Antibody variants against a bacterial thioesterase domain-containing protein

The target was a bacterial thioesterase domain-containing protein, or one domain of it: MQFTTFNEQVAEQLKSAAETTGGLAGYLGFRHTEFAAGRLVAEMDARDDLKTPFGNLHGGCLSAMVDHCLGVVFYPVIPLGSWVATTEFKLNLLRPVSSGTCVATAEIIALGRTSGVARIDICNDGRAVCVRPREPSPSSHRRRAPDVGKENRRFVGSCGRARAHGRRAGAGRRPLPL

The starting antibody Fv, with heavy (HC) and light (LC) chains each numbered sequentially, was: VH: QVQLQESGPGLVKPSETLSLTCTVSGFSVSSYFLHWVRQAPGKGLEWLGVIDNDGTTYYNTPFTSRLTISVDTSKNQFSLKLSSVTAADTAVYYCARAIPRFLLHWGQGTLVTVSS VL: EIVLTQSPDFQSVTPKEKVTITCRASQSVISFLHWYQQKPDQSPKLLIKHASVRASGIPSRFSGSGSGTDFTLTINSLEAEDAATYYCQQSVSKLRTFGQGTKLEIK

Structure prediction before any mutation:
Amino acid sequence: MQFTTFNEQVAEQLKSAAETTGGLAGYLGFRHTEFAAGRLVAEMDARDDLKTPFGNLHGGCLSAMVDHCLGVVFYPVIPLGSWVATTEFKLNLLRPVSSGTCVATAEIIALGRTSGVARIDICNDGRAVCVRPREPSPSSHRRRAPDVGKENRRFVGSCGRARAHGRRAGAGRRPLPL
Amino acid sequence: QVQLQESGPGLVKPSETLSLTCTVSGFSVSSYFLHWVRQAPGKGLEWLGVIDNDGTTYYNTPFTSRLTISVDTSKNQFSLKLSSVTAADTAVYYCARAIPRFLLHWGQGTLVTVSS
Amino acid sequence: EIVLTQSPDFQSVTPKEKVTITCRASQSVISFLHWYQQKPDQSPKLLIKHASVRASGIPSRFSGSGSGTDFTLTINSLEAEDAATYYCQQSVSKLRTFGQGTKLEIK
């Protein structure tokens, strides 16, 4: 997919932000290793304090990684002052993760005026642990939110078959830029 | 292949400014957090500071008035300046690349001796 | 400032033995604690990242554990080449700190 705009400064700021961001992303220790137009690569170590009592990384950590990538990958290619709200995604959890590093690759597969779709694939030590099946790629879904004087952007994410729909209804104006 | 290499004078006089350059290859200085760490002879590692990819610097507290870390993106280098040095600043100086919470790639280190 | 205190400062050990090195933080670092090995006249080398995850190429005899304030590096069957000084380092703060180091020597 080709993009008409790519804000390199936004990409560089977000590439470093994972360490400096508090909250769940900061606690899980996400890092961004590549950020190009419509493509983000993020990593997370499967450290022991993120594991279930059975010794595997909690699937919620992979879910958080997908949601994080959905919330970040669009910013360099949308207008300044816009913001992103994840609406939905579906995880296809293929294999347990017991050690090493998870690598998420997020790619925008569709981008419209009010919505977008991204695919996120996660590998652990070269093996797919959250990817789409070998079936045809899922179609994108778009749902319109009511407009309140400015376009609200809804973004649909995919990890295998994950989708996101807009959750932001016309409740208010876009917040100040980041 | 990621490499970092420190360079600069091995001898600096007291009260002068210690100036070192780290030349990197295999990555861009604008894309990663870059650290300086030193080790006095026979002593442990001492963290000096970091410059992030947007140019923001963070310095270890004892050095805030004397330390400057900067980047030169055109040469793919970053630098250390430590002013008003004394014999206590004699150490091996390392540059290192963080990813971003841990220091994965280190230079070979360069000994700087502060002596009259 | 987050102070990291290692124990012991020095240990003389026999090959094949299990070695345990501890690192205690003055306040919680969550799991943002990393272990480095430094052999004489060499640069430090990352061993363990995020308390418990081995860096690429590190032998399985090295392991790390802990969270919060108390952390442990374990060498399960010591090799002669493991004679080195070991450092912990926290990254919960932008102002990084290192432990004082633990020197291991082989008998």

Every gain or loss described here, like every structure, was a computational estimate rather than a measurement.

The first design carried LC H50R + V53Q, both in CDR-L2. LC His50 had hydrogen-bonded to target Asp45, both residues had rested against target Asp45 and Arg47, and LC Val53 also reached target Gly100. The pair was predicted to weaken binding relative to the start. No reliable complex emerged. The longer side chains may have crowded this patch, but neither could be blamed alone.

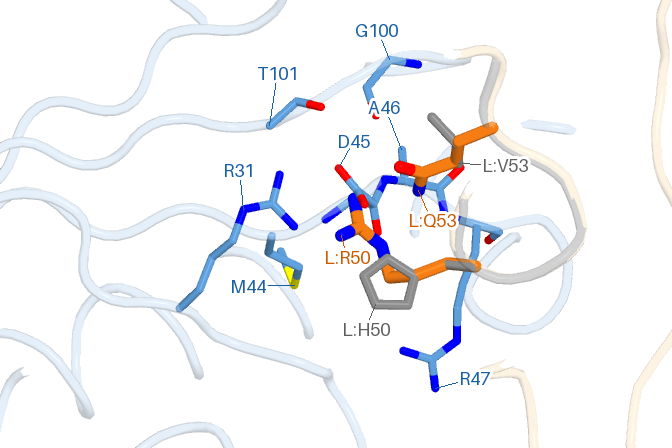
LC H50R + V53Q is overlaid on the starting pose, with old side chains gray, new ones orange, and target residues including Asp45, Arg47 and Gly100 blue. The close-ups each come from a single predicted structure, whose polar contacts are dashed; the description keeps to bonds found in a majority of the models.

Next came HC R101K in CDR-H3, where the arginine had lain against target Glu19 and hydrogen-bonded to its backbone. The result was a predicted loss. The antibody could not be placed with confidence. Since lysine kept the charge, arginine's reach or hydrogen-bonding geometry probably mattered.

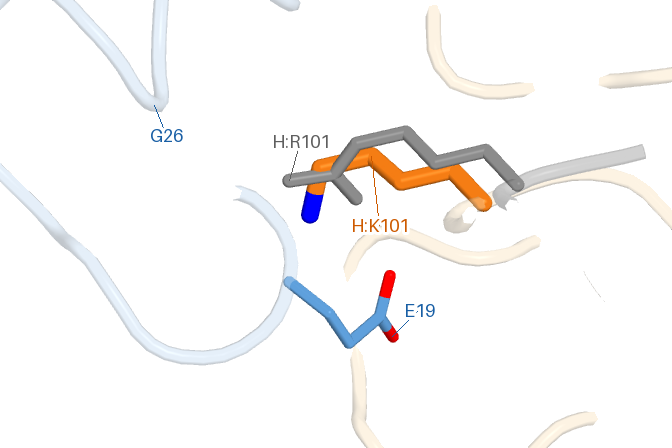
HC R101K is shown with target Glu19 and Gly26.

HC D54L changed a CDR-H2 aspartate that had no consistent contact with the target. This design was predicted to bind more tightly and became the current lead. The leucine settled against Glu12, Gln13 and Ser16 on a target helix. HC Ser31 gained a backbone hydrogen bond to target Lys15, and HC Asn53 traded its bond to target Ser16 for another to Glu12. Leucine likely covered the helix while removing a negative charge near that glutamate.

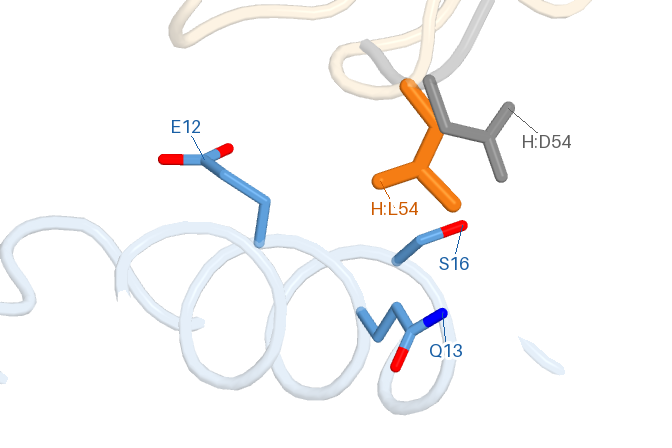
HC D54L is shown with target Glu12, Gln13 and Ser16.

LC V53I + V92P altered the CDR-L2 valine touching target Asp45, Arg47 and Gly100, and a CDR-L3 valine touching target Thr21. A large predicted loss followed, with no dependable structure. Extra bulk or a proline-constrained loop could have been responsible.

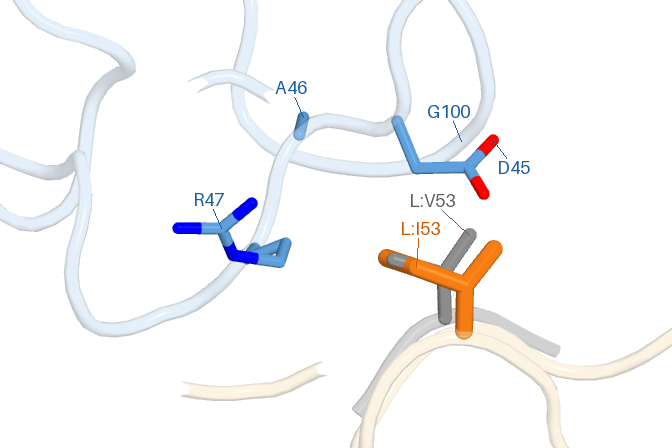
LC V53I is shown with target Asp45, Arg47 and Gly100.

Another pair was HC P100I + LC S52T. The CDR-H3 proline had leaned on target Glu19 and Arg31, while the CDR-L2 serine touched target Asp48 and hydrogen-bonded to its backbone. Together they were predicted to weaken binding sharply, and the pose was uncertain. Both added branching near the backbone, which may have fitted poorly at either site.

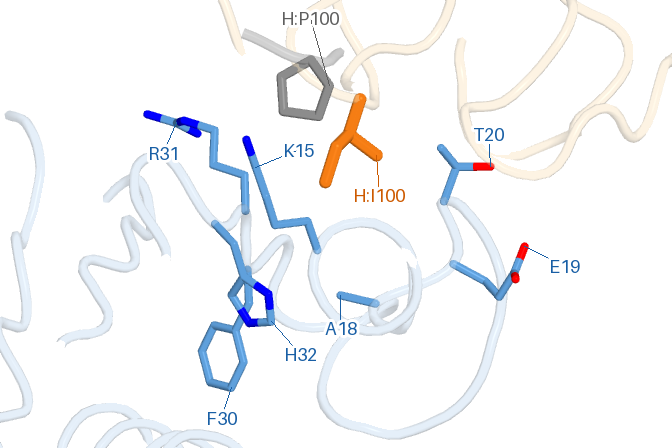
HC P100I is shown with target residues including Glu19 and Arg31.

LC F32V replaced a CDR-L1 ring that had sat against target Thr21, Tyr27 and Gly29. This design was predicted to bind far more weakly than the current lead. No trustworthy pose remained, and valine was presumably too short to span the same surface.

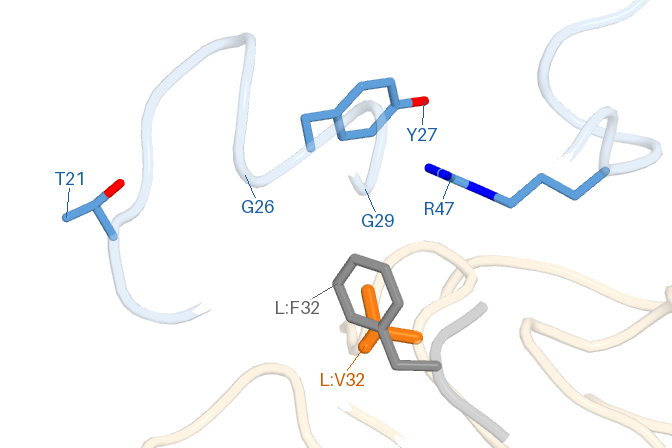
LC F32V is shown with target Thr21, Tyr27 and Gly29.

In CDR-L3, LC R96K exchanged an arginine that formed a salt bridge with target Glu19. The mutation was predicted to weaken binding. Lysine kept the bridge, but HC Arg101 lost a hydrogen bond to the backbone of target Thr20, suggesting that LC Arg96 helped position the neighboring loop.

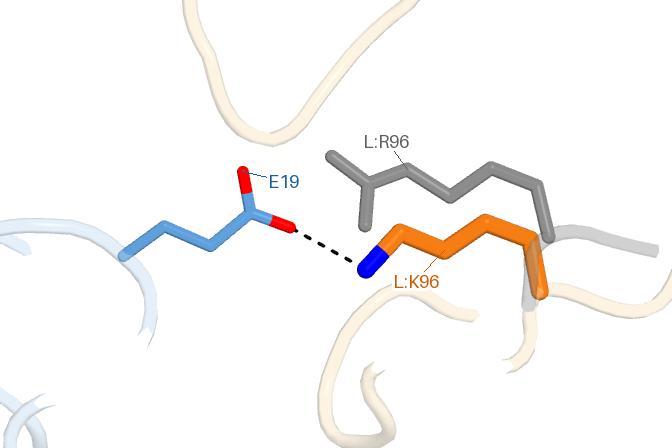
LC R96K is shown with target Glu19.

HC P100G removed the proline ring that lay against target Glu19 and Arg31. It brought a predicted gain and was carried forward. The glycine backbone hydrogen-bonded to target Glu19, although that glutamate lost its packing with HC Arg101 and its salt bridge with LC Arg96. Unlike proline, glycine has a backbone NH, and its small size and flexibility may have let the loop use it.

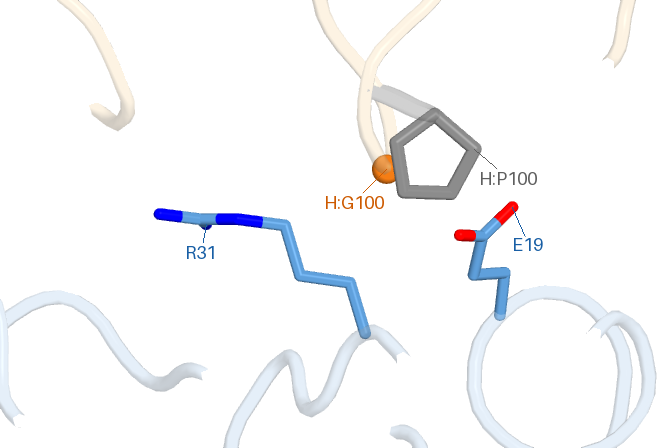
HC P100G is shown with target Glu19 and Arg31.

HC F33N + LC S31A changed the first CDR of each chain. The phenylalanine had covered target Ser16 and Thr20, and the serine had touched target Arg47 and hydrogen-bonded to Asp49. The pair was predicted to strengthen binding, and both joined the current lead. The asparagine only grazed target Glu19, the alanine stayed against target Arg47, and LC Val92 gained a backbone hydrogen bond to target Thr21. These contacts did not clearly explain the gain, and neither mutation could be credited alone.

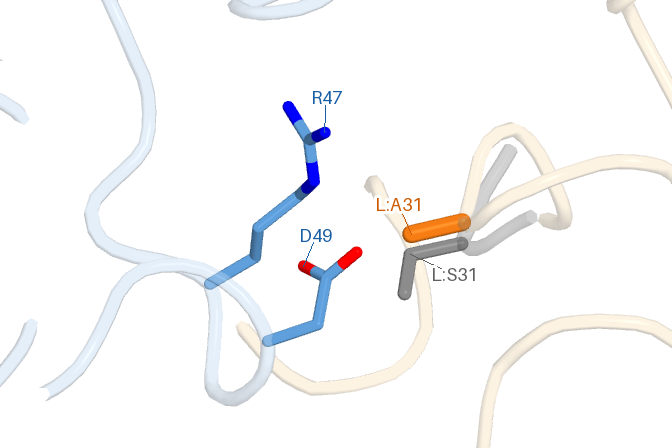
LC S31A is shown with target Arg47 and Asp49.

HC L54T revisited the leucine lying across target Glu12, Gln13 and Ser16. The outcome was a predicted loss. Threonine merely brushed those residues, and the bond from LC Val92 to target Thr21 disappeared. Gains elsewhere, including the restored LC Arg96 salt bridge, apparently could not make up for poorer coverage of the helix.

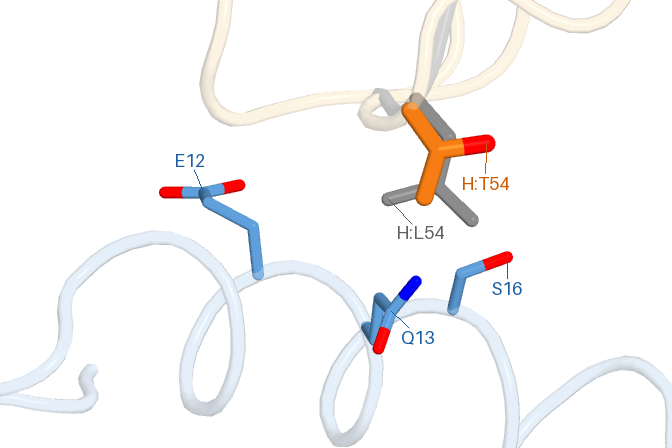
HC L54T is shown with target Glu12, Gln13 and Ser16.

Next door, HC N53L replaced an asparagine that hydrogen-bonded to both the backbone and side chain of target Glu12. This design was predicted to bind more weakly. Leucine rested on target Glu12, Lys15 and Ser16, while HC Arg101 and LC Val92 lost their hydrogen bonds to the target. Here, nonpolar contact seemed a poor substitute for directed polar bonds.

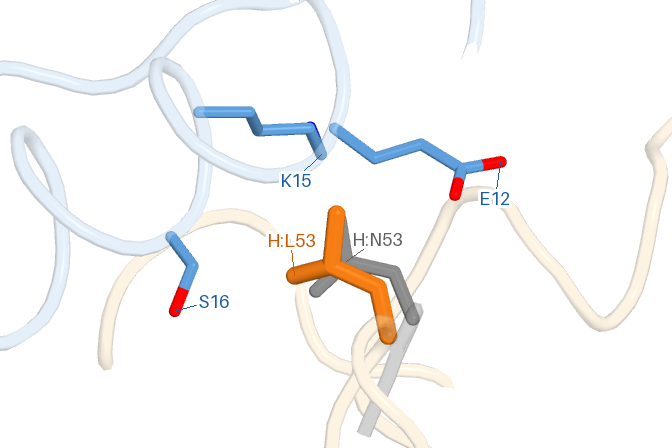
HC N53L is shown with target Glu12, Lys15 and Ser16.

LC S52D changed the serine that touched target Asp48 and bonded to its backbone. It was predicted to weaken binding. Aspartate kept those contacts and reached target Arg47, but placed its negative charge beside target Asp48, making repulsion a likely cause. The HC also lost contacts with target Glu12, Lys15 and Ser16.

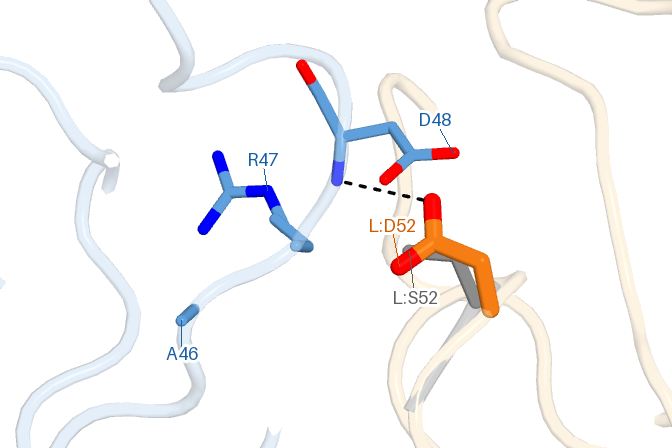
LC S52D is shown with target Ala46, Arg47 and Asp48.

HC S31M altered a CDR-H1 serine whose backbone bonded to target Lys15. A predicted loss resulted. Methionine preserved that bond and added contact with target Glu12, yet HC Arg101 and LC Val92 lost their hydrogen bonds to target Glu19 and Thr21, respectively. The larger side chain may have shifted how the antibody sat.

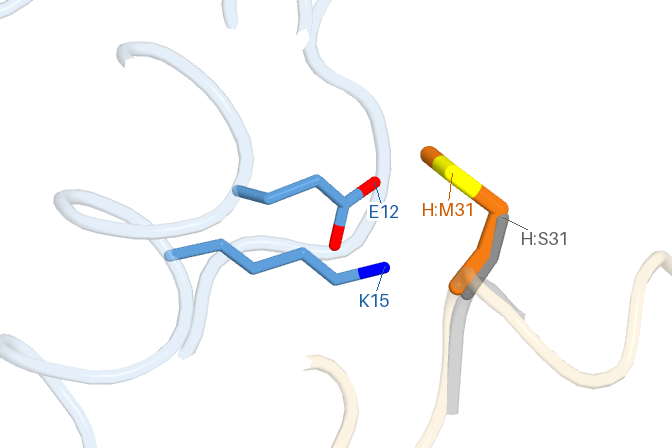
HC S31M is shown with target Glu12 and Lys15.

HC L54H put histidine in place of the leucine spanning target Glu12, Gln13 and Ser16. The predicted loss was large. Histidine touched only target Gln13, and the hydrogen bonds of HC Ser31 and Asn53 rearranged. A rigid, polar ring probably followed the helix surface less well than leucine.

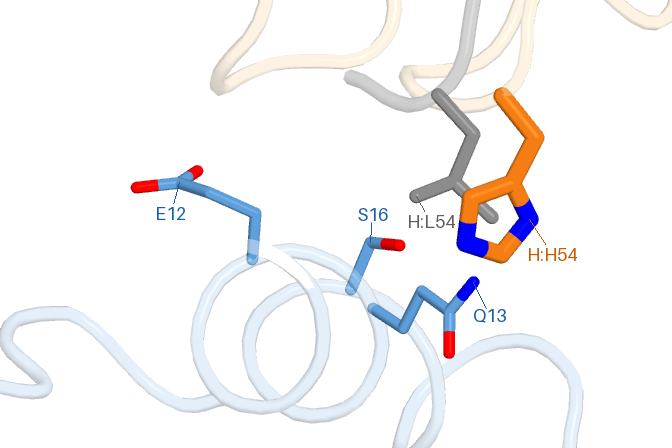
HC L54H is shown with target Glu12, Gln13 and Ser16.

LC V53T swapped a methyl for a hydroxyl on the valine touching target Asp45, Arg47 and Gly100. This design was predicted to bind much more weakly. Threonine lost the contact with target Arg47, and LC Val92 lost its bond to target Thr21. With the shape nearly unchanged, added polarity was the likely cause.

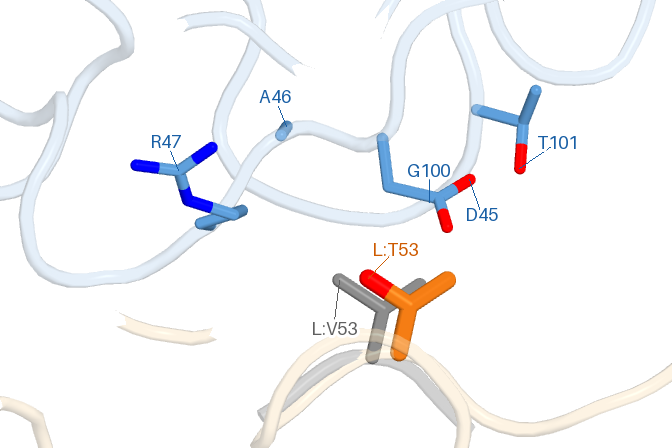
LC V53T is shown with target Asp45, Arg47 and Gly100.

The best design overall combined HC F33N + D54L + P100G with LC S31A. It had a confidently modelled interface and was predicted to bind far more tightly than the start. Its sequence was: VH: QVQLQESGPGLVKPSETLSLTCTVSGFSVSSYNLHWVRQAPGKGLEWLGVIDNLGTTYYNTPFTSRLTISVDTSKNQFSLKLSSVTAADTAVYYCARAIGRFLLHWGQGTLVTVSS VL: EIVLTQSPDFQSVTPKEKVTITCRASQSVIAFLHWYQQKPDQSPKLLIKHASVRASGIPSRFSGSGSGTDFTLTINSLEAEDAATYYCQQSVSKLRTFGQGTKLEIK

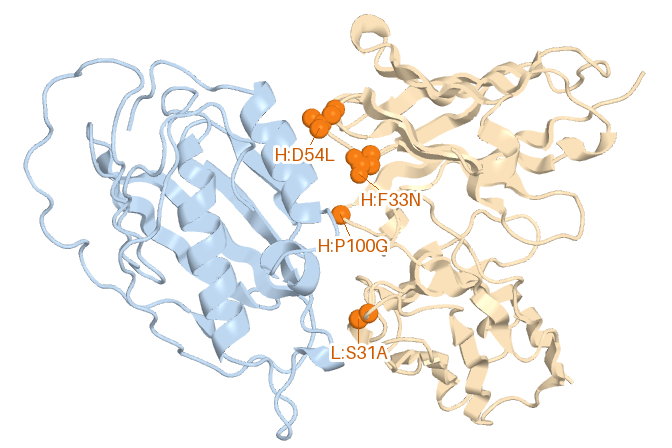
The whole final complex is shown with the target pale blue, the antibody pale orange, and side chains that differ from the start as orange spheres.

Along the target helix from Glu12 to Glu19, the predictions favored a nonpolar leucine at HC 54, a hydrogen-bonding asparagine at HC 53 and a small serine at HC 31. They preferred glycine at HC 100, and arginine over lysine at HC 101 and LC 96. HC Asn33 and LC Ala31 were favored as a pair.

Elsewhere, they favored an aromatic LC Phe32 against target Tyr27, a nonpolar LC Val53 against target Asp45, Arg47 and Gly100, and a small, uncharged LC Ser52 beside target Asp48. LC Lys49 and His50 held target Asp45, though neither was varied alone. The predictions argued against negative charge near target Glu12 or Asp48, polar replacements at HC 54 or LC 53, and extra bulk that added contact at the expense of hydrogen bonds.